# Nanobody designs against translation initiation factor SUI1

The target is a putative eukaryotic translation initiation factor SUI1: MFFGFDTEGIKDPFKQIGSVDNGSSASRIVHIRNHQRNGRKSVTTVQGLEESLDLKKMVRALKKEFSCNGTIIAHAEHGSIIQLQGDKRQDVVKFLEREKLVTPDQIRIHGA

The starting nanobody, numbered sequentially along its chain: QVQLQESGGGLVQAGGSLRLSCAVSGSFSSITDVDWYRQAPGKQRELVASLILGEGTEYADSVKGRFTITRDNAKNTVYLQMNSLKPEDTAVYYCHAEVIDISEDVRYYDYWGQGTQVTVSS

Folding the sequences together gives this model.
Amino acid sequence: MFFGFDTEGIKDPFKQIGSVDNGSSASRIVHIRNHQRNGRKSVTTVQGLEESLDLKKMVRALKKEFSCNGTIIAHAEHGSIIQLQGDKRQDVVKFLEREKLVTPDQIRIHGA
Amino acid sequence: QVQLQESGGGLVQAGGSLRLSCAVSGSFSSITDVDWYRQAPGKQRELVASLILGEGTEYADSVKGRFTITRDNAKNTVYLQMNSLKPEDTAVYYCHAEVIDISEDVRYYDYWGQGTQVTVSS
Repeated sequence: MFFGFDTEGIKDPFKQIGSVDNGSSASRIVHIRNHQRNGRKSVTTVQGLEESLDLKKMVRALKKEFSCNGTIIAHAEHGSIIQLQGDKRQDVVKFLEREKLVTPDQIRIHGA
Repeated sequence: QVQLQESGGGLVQAGGSLRLSCAVSGSFSSITDVDWYRQAPGKQRELVASLILGEGTEYADSVKGRFTITRDNAKNTVYLQMNSLKPEDTAVYYCHAEVIDISEDVRYYDYWGQGTQVTVSS
């Protein structure tokens, strides 16, 4: 099946080519959590990003900009989740807003 | 849920090498970190090597340059290559995994293997 009729995907550097953008950005909530771990650096998770986004490209950009380890965990029920080493909650918020991937009212920061 | 099984321990002469394996059954893709710990008799368990978020590596100062942690996703296995072994490396070595669970909220769980004995003779 061909994904997407979105000819505007090139304007968004993280939008996957050919993806279908059926969701309204206003209807999605992106959850950003920081998880403490015993004797280890914490991990920040980013959950709820649109499936139309190229999260592999996004994770590469986040790792470079924040100079941290990071990966993607895929789940059938909850979608893909980005993991970043350390407490990157505020950095992720700034990134998402700067890249115009979400509006501020779509972001929920947890774990404070 | 995951289960961890270490193997590859044994008796080796000082200066020798061993490769420990940690075979993972269950949800290998949900693993955030895999670590090797060791515990010598009468001592506290200490972190030896970590594979962080599938890509980062960290090592205790006492093993840097001698030990290497790697993974093989096709075999669901993490390895600890131990070179230039010393008598002070003698310990039970434990594989440890931290696993993300997002069934409700995002949570992390720790799983431990049973341990494998490494004995380095002088």

All structures and outcomes here are computed predictions, and none has been tested in the laboratory.

## CDR2, CDR1 and the tip of CDR3

The first design combined S50W/L53S in CDR2. S50 had no regular contact with the target, while L53 packed against target N69, T71, Q83, L84 and Q85. The design ranked far worse than its parent, the starting nanobody, and no reliable complex was predicted. Added bulk at 50 or lost packing at 53 could be responsible, but the pair cannot separate them.

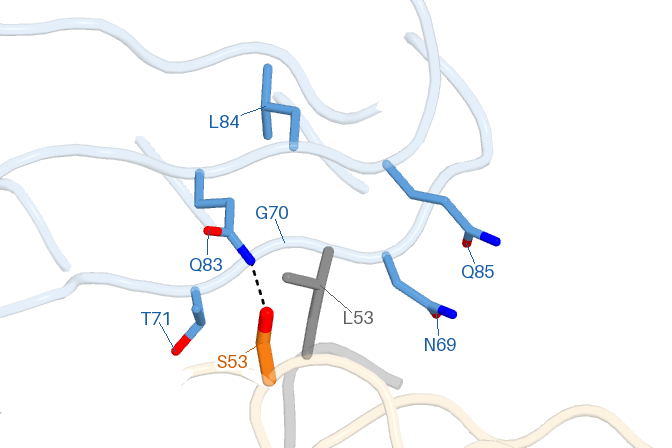
L53S beside target N69, T71 and Q83 to Q85, with the old side chain gray, the new one orange and target residues blue. Throughout, dashed lines are the polar contacts of just the one model drawn; only those that persist from model to model count as bonds in the text.

S30A removed the hydroxyl from a CDR1 serine that only grazed target H75. This design ranked better and became the parent. A30 packed against target I73, although binder I102 lost its packing on target H78. A small nonpolar side chain probably suited the neighboring isoleucine better than a polar one.

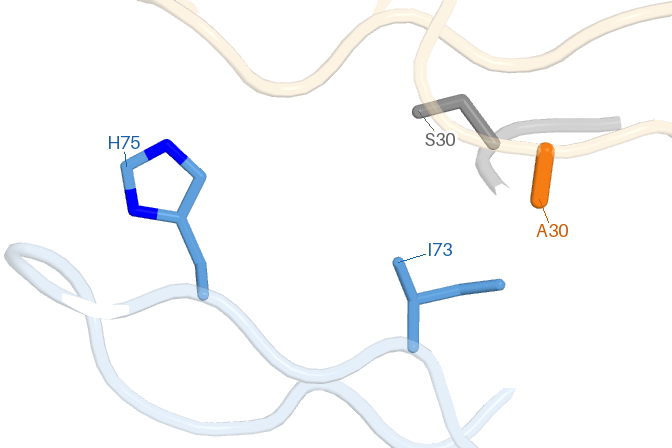
S30A with target I73 and H75.

D35T/E104Q replaced two acidic residues: D35 in CDR1, which formed a salt bridge with target R40, and E104 in CDR3, which brushed target H78. The pair ranked better, and both changes were carried forward. T35 made no steady contact, and Q104 just reached target Q47. Elsewhere, binder S103 gained packing on target H78, D105 a salt bridge to target R33, and V106 packing on target T45, while L53 left target N69, Q83 and L84. A better-seated CDR3 may have outweighed the losses, though neither change can be credited alone.

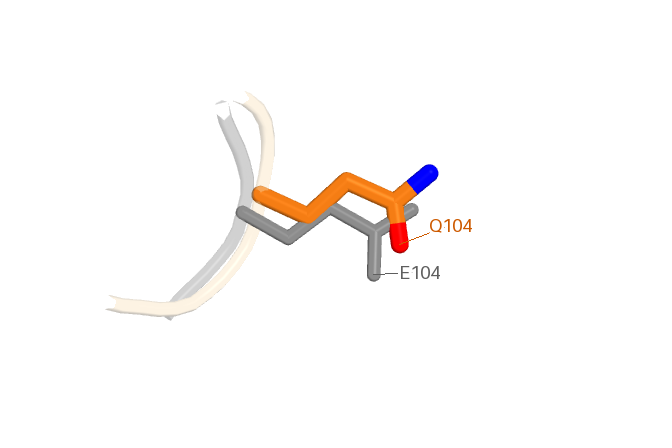
E104Q, with the old binder laid onto the new pose and no target residue near enough to draw.

## CDR3 against the target's strands

Y108F deleted the hydroxyl of a CDR3 tyrosine that packed on target H35, R37, V43, T45 and Q83 and hydrogen-bonded to Q83. It ranked worse than the parent. F108 retained only the packing on H35 and V43. The hydroxyl probably did two jobs, supplying a polar bond and holding the ring in place against its other neighbors.

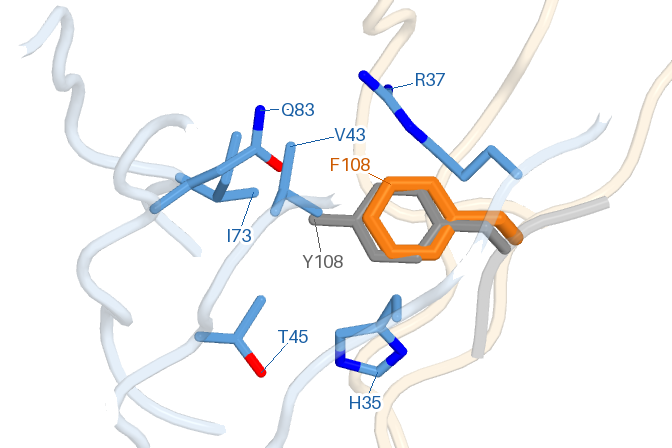
Y108F among target H35, R37, V43, T45 and Q83.

Nearby in CDR3, V106 rested on target R33, H35, T45, Q47 and I81. Changing it with V106Q gave a design that ranked far worse and could not be placed on the target with confidence. Even polar residues offer nonpolar surfaces, such as an arginine's stem or a histidine's ring, and a long, flexible amide likely fitted among them less well than compact valine.

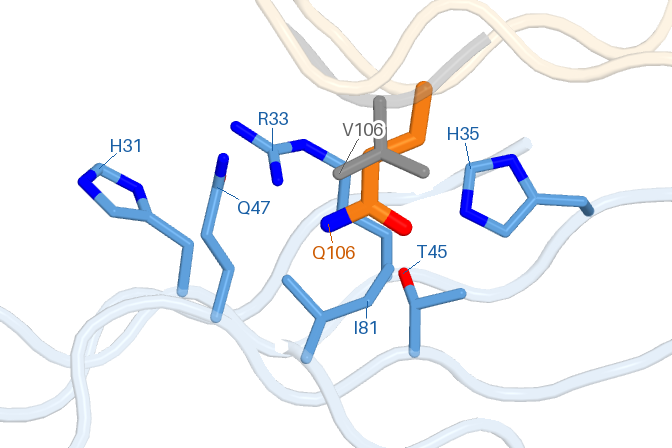
V106Q laid onto the parent's pose, with target R33, H35, T45, Q47 and I81.

V106T kept the branched shape at the same site but exchanged a methyl group for a hydroxyl. The result ranked worse. T106 hydrogen-bonded to target Q47, yet of the valine's packing only that on target H35 survived. The new bond apparently did not repay the lost nonpolar contact.

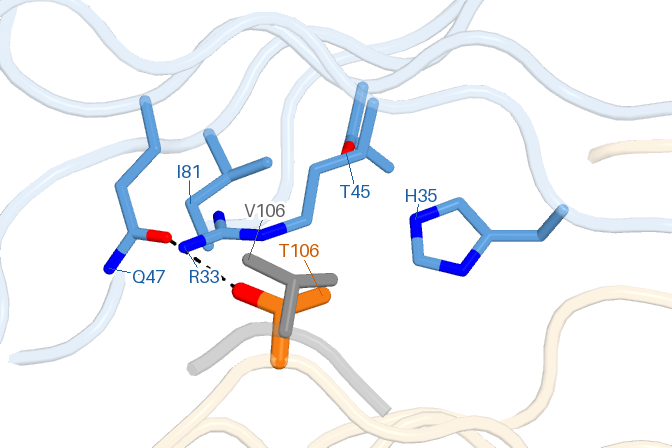
V106T with target R33, H35, T45, Q47 and I81.

V106A instead trimmed away both methyl groups with which the valine met that patch. It too ranked worse. A106 made only a backbone hydrogen bond to target Q47, while binder D105 gained packing on target R33. Read alongside glutamine and threonine, alanine suggested that the site needed both nonpolar character and enough volume to fill it.

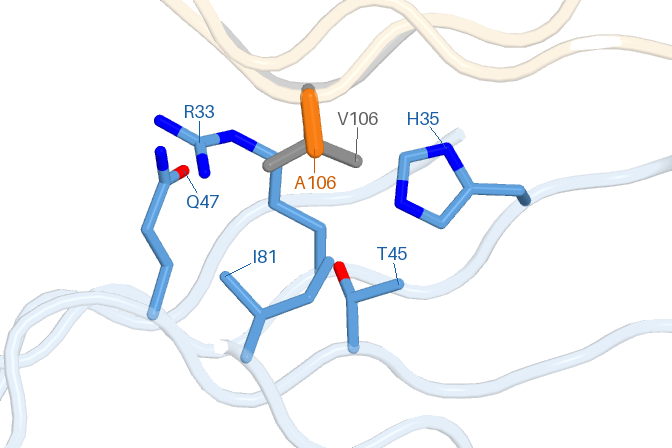
V106A with target R33, H35, T45, Q47 and I81.

Q104K put a positive charge at the CDR3 tip, where the glutamine had lightly touched target Q47. The design ranked worse, and its pose shifted. K104 only skimmed target H78, which binder S103 no longer packed against. Binder L53 moved from target T71 back to N69, Q83 and L84, and E55 lost target N69. Lysine may have been unwelcome near basic target R33, but its own faint contact does not explain the shift.

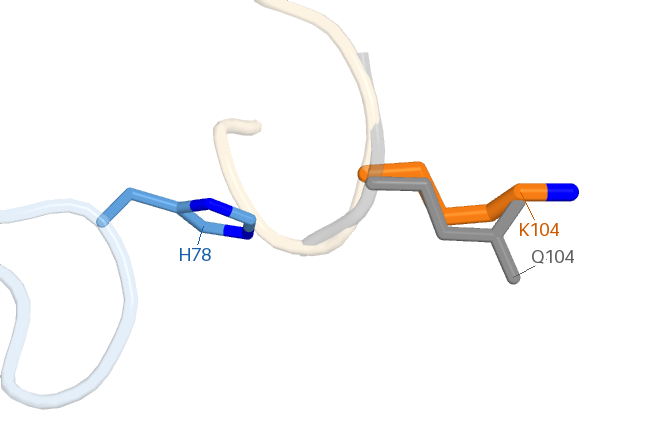
Q104K near target H78, with the old binder laid onto the new pose.

I100R replaced a CDR3 isoleucine that packed on target I73. The ranking was far worse, with no dependable binding pose. Two isoleucines make a simple hydrophobic contact, and arginine would have brought a long, charged group into it, probably with no acidic partner to offset the cost of leaving water.

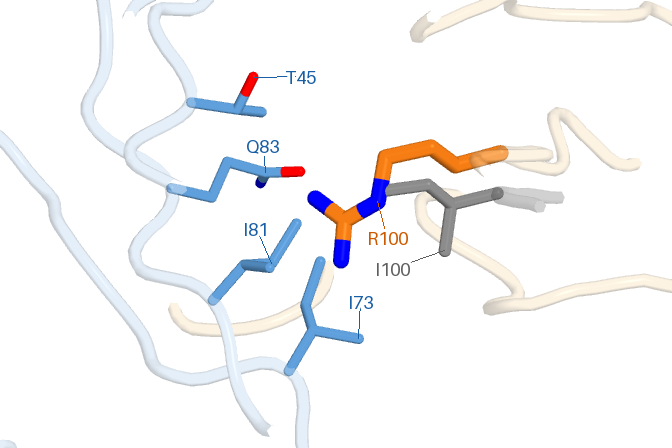
I100R laid onto the parent's pose, with target T45, I73, I81 and Q83.

## CDR2 and the flanks of the strand surface

I52W enlarged a CDR2 residue that had no lasting contact with the target. This design ranked far worse. W52 did pack on target K41, V43 and Q85, but the pose moved. Binder L53 picked up target Q83 and Q85, and A30 renewed its contact with target I73, while E55 lost target N69 and V106 lost target T45 and I81. The large ring seems to have won its contacts by displacing the nanobody, at the expense of CDR3.

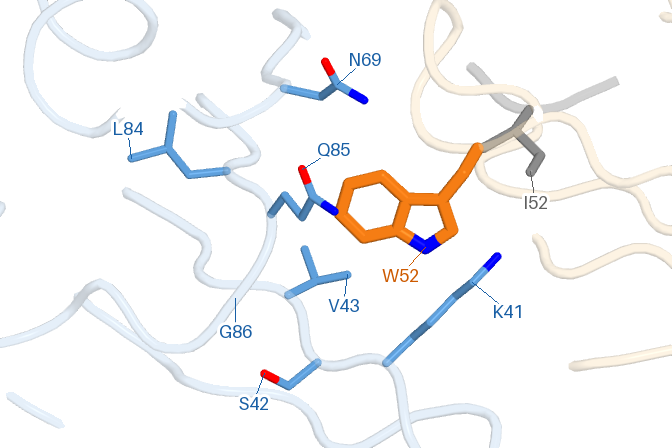
I52W with target K41, V43, N69 and Q85.

Next door, L53E put an acid in place of the leucine, which in this parent lay on target T71 and I73. The design ranked about level with the parent and was not adopted. E53 kept the packing on T71 but not on I73. Leucine was evidently dispensable here, which points toward tryptophan as the trouble in S50W/L53S, although serine was never tried alone and that parent differed.

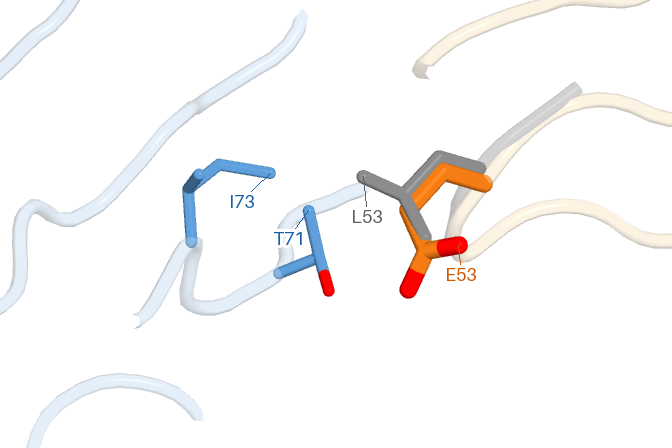
L53E with target T71 and I73.

Y108H placed a smaller, more polar ring at the CDR3 position that spanned target H35, R37, V43 and T45 and bonded to Q83. It ranked far worse, and the prediction gave no trustworthy complex. Histidine can form hydrogen bonds, but it was probably too short to reach Q83 and covered less surface than tyrosine or phenylalanine.

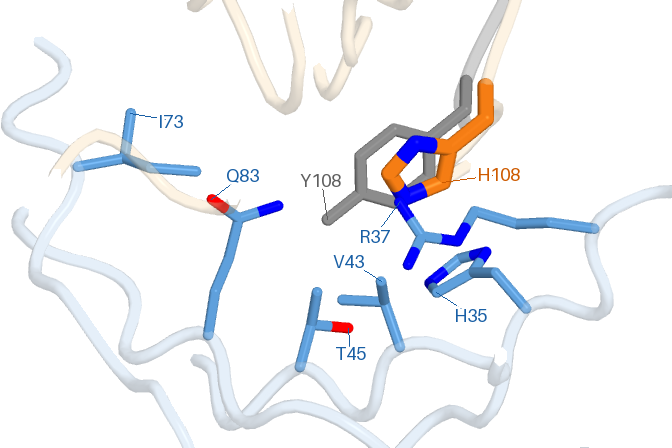
Y108H among target H35, R37, V43, T45 and Q83.

I102A/V106I shrank one hydrophobic CDR3 residue and enlarged another. I102 had packed on target H75, H78 and I81, and V106 on target R33, H35, T45, Q47 and I81. Together the changes ranked far worse and left the pose unresolved. Alanine may have stripped away useful packing, or isoleucine may have crowded a site sized for valine. Neither was tested separately.

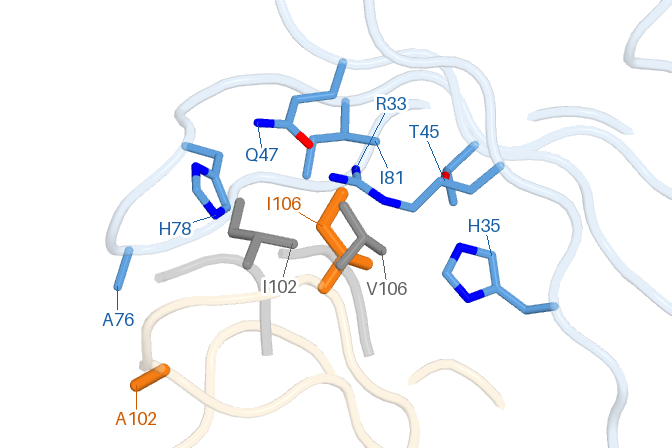
I102A/V106I with target R33, H35, T45, Q47, H78 and I81.

In CDR1, S29L lengthened a serine that made glancing contact with target H75. The design ranked worse. L29 packed on target I73 and H75, but binder S103 lost target H78 and V106 lost target I81. As with I52W, a bulky side chain beside CDR3 appeared to gain contacts while weakening those of the loop.

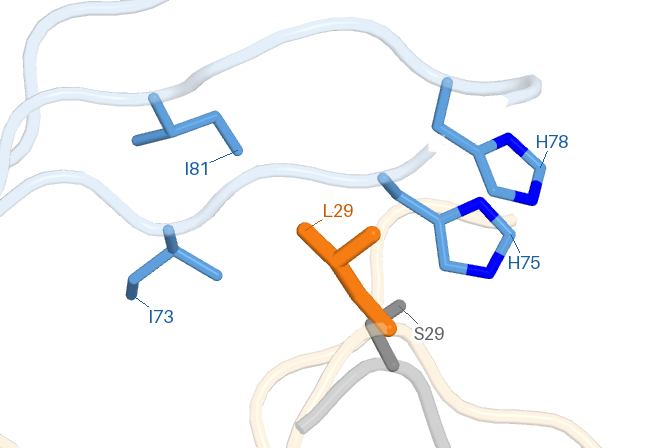
S29L with target I73, H75, H78 and I81.

S29T/E55Y paired a smaller step at that lightly engaged serine with a change in CDR2, where E55 packed on target N69. The ranking was essentially unchanged, so the parent stayed. T29 packed on target H75, and Y55 took over the contact with N69. Both positions seemed tolerant of these residues, though opposing effects could have canceled.

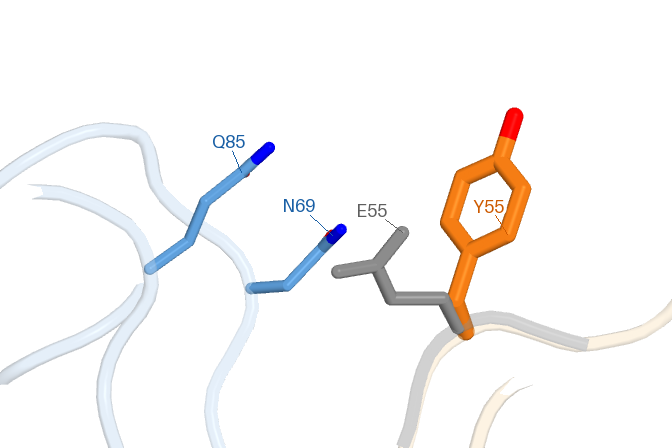
E55Y with target N69 and Q85.

## The arginine loop and the interface edges

E98W, at the base of CDR3, replaced a glutamate that formed a salt bridge with target R37. This design ranked better and took over as the parent. W98 packed on target R37, N38 and R40, and binder E55 gained a hydrogen bond to target N69. An indole ring can lie against arginine's stem and flat charged group, and that broad contact was probably worth more than an ion pair competing with water.

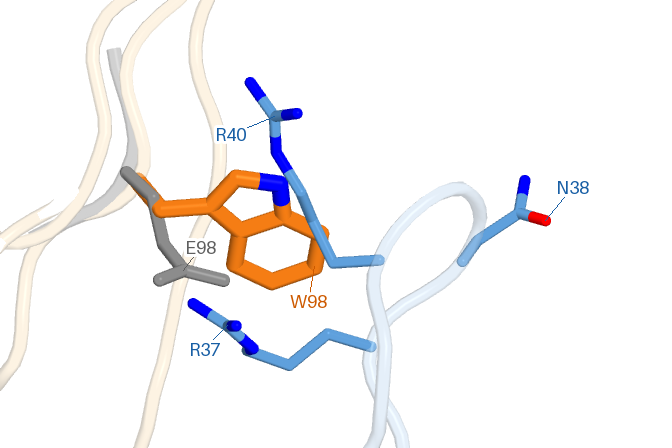
E98W against target R37, N38 and R40.

Y108D offered an acid in place of the tyrosine, which still packed on target H35, R37, V43 and T45 and bonded to Q83. It ranked far worse, and no convincing pose emerged. Any attraction to R37 apparently could not replace the ring. With the phenylalanine and histidine results, this suggested that the site needed tyrosine's full reach and its hydroxyl.

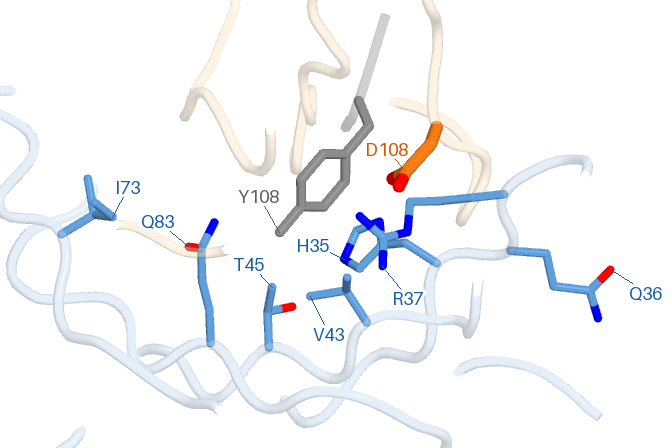
Y108D among target H35, R37, V43, T45 and Q83.

E58K reversed the charge of a CDR2 residue that made no consistent contact with the target. The design ranked much like the parent and was set aside. K58 also stayed clear of the target, though binder E55 lost its hydrogen bond to target N69. Charge at this distance probably mattered little.

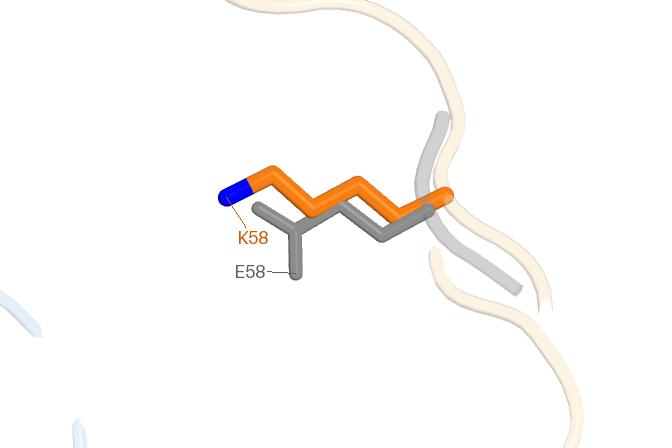
E58K, with no target residue close enough to be shown.

S103G removed the side chain of a serine at the CDR3 tip that packed on target H78. It ranked better and was kept. Backbone hydrogen bonds formed from binder G103 to target Q47, Q104 to target R33, and I102 to target H75. I102 also traded its packing on target H78 for I73, and V106 lost target I81. Glycine permits backbone angles that other residues disfavor, which likely let the loop settle into these bonds.

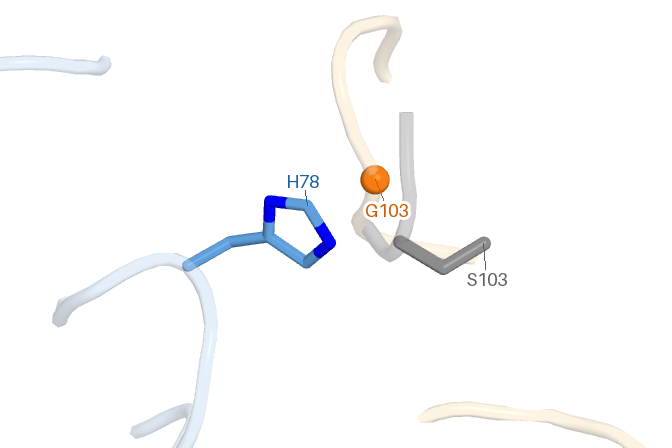
S103G beside target H78.

## The interface as a whole

The best design carried S30A/D35T/E98W/S103G/E104Q. It ranked far better than the starting nanobody, and its interface was predicted with confidence.

Its sequence: QVQLQESGGGLVQAGGSLRLSCAVSGSFSAITDVTWYRQAPGKQRELVASLILGEGTEYADSVKGRFTITRDNAKNTVYLQMNSLKPEDTAVYYCHAWVIDIGQDVRYYDYWGQGTQVTVSS

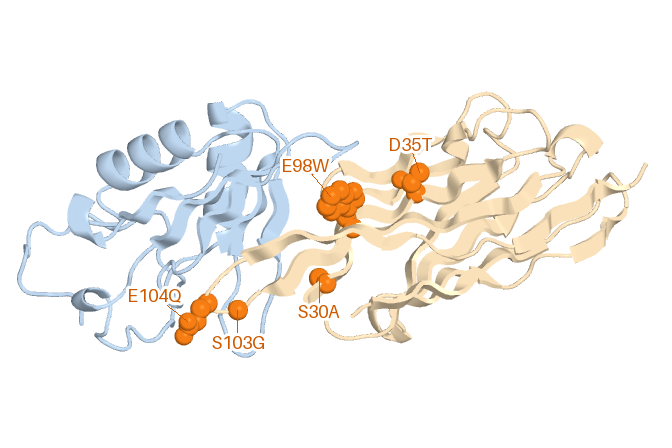
The final complex, with the target pale blue, the binder pale orange and side chains that differ from the start as orange spheres.

The predictions favored a binder that gripped the target's strands mainly through CDR3. They called for tyrosine at binder position 108, covering target H35, R37, V43 and T45 and bonding to Q83, and valine at 106, against target R33, H35 and T45. Hydrophobic I100 and I102 covered target I73, with I102 also reaching H75 and I81. At the tip, glycine at 103 was favored, with the loop's backbone bonding to target R33, Q47 and H75.

Around the target's arginines, the predictions favored a mixture of chemistries. Binder D33 formed salt bridges with target R37 and R40, and D105 with target R33, while tryptophan at 98 packed on the R37 to R40 loop and T35 hydrogen-bonded to R40. Alanine was preferred to serine at 30, although its packing on target I73 did not persist. Binder positions 53, 55 and 58 appeared more forgiving.

The predictions disfavored polar or smaller replacements for V106, every tested substitute for Y108, positive charge at 100 or 104, and bulk at 29, 52 and possibly 50. On this target, they did not reward new contacts that cost CDR3 its packing around positions 106 and 108 without giving the loop something in return.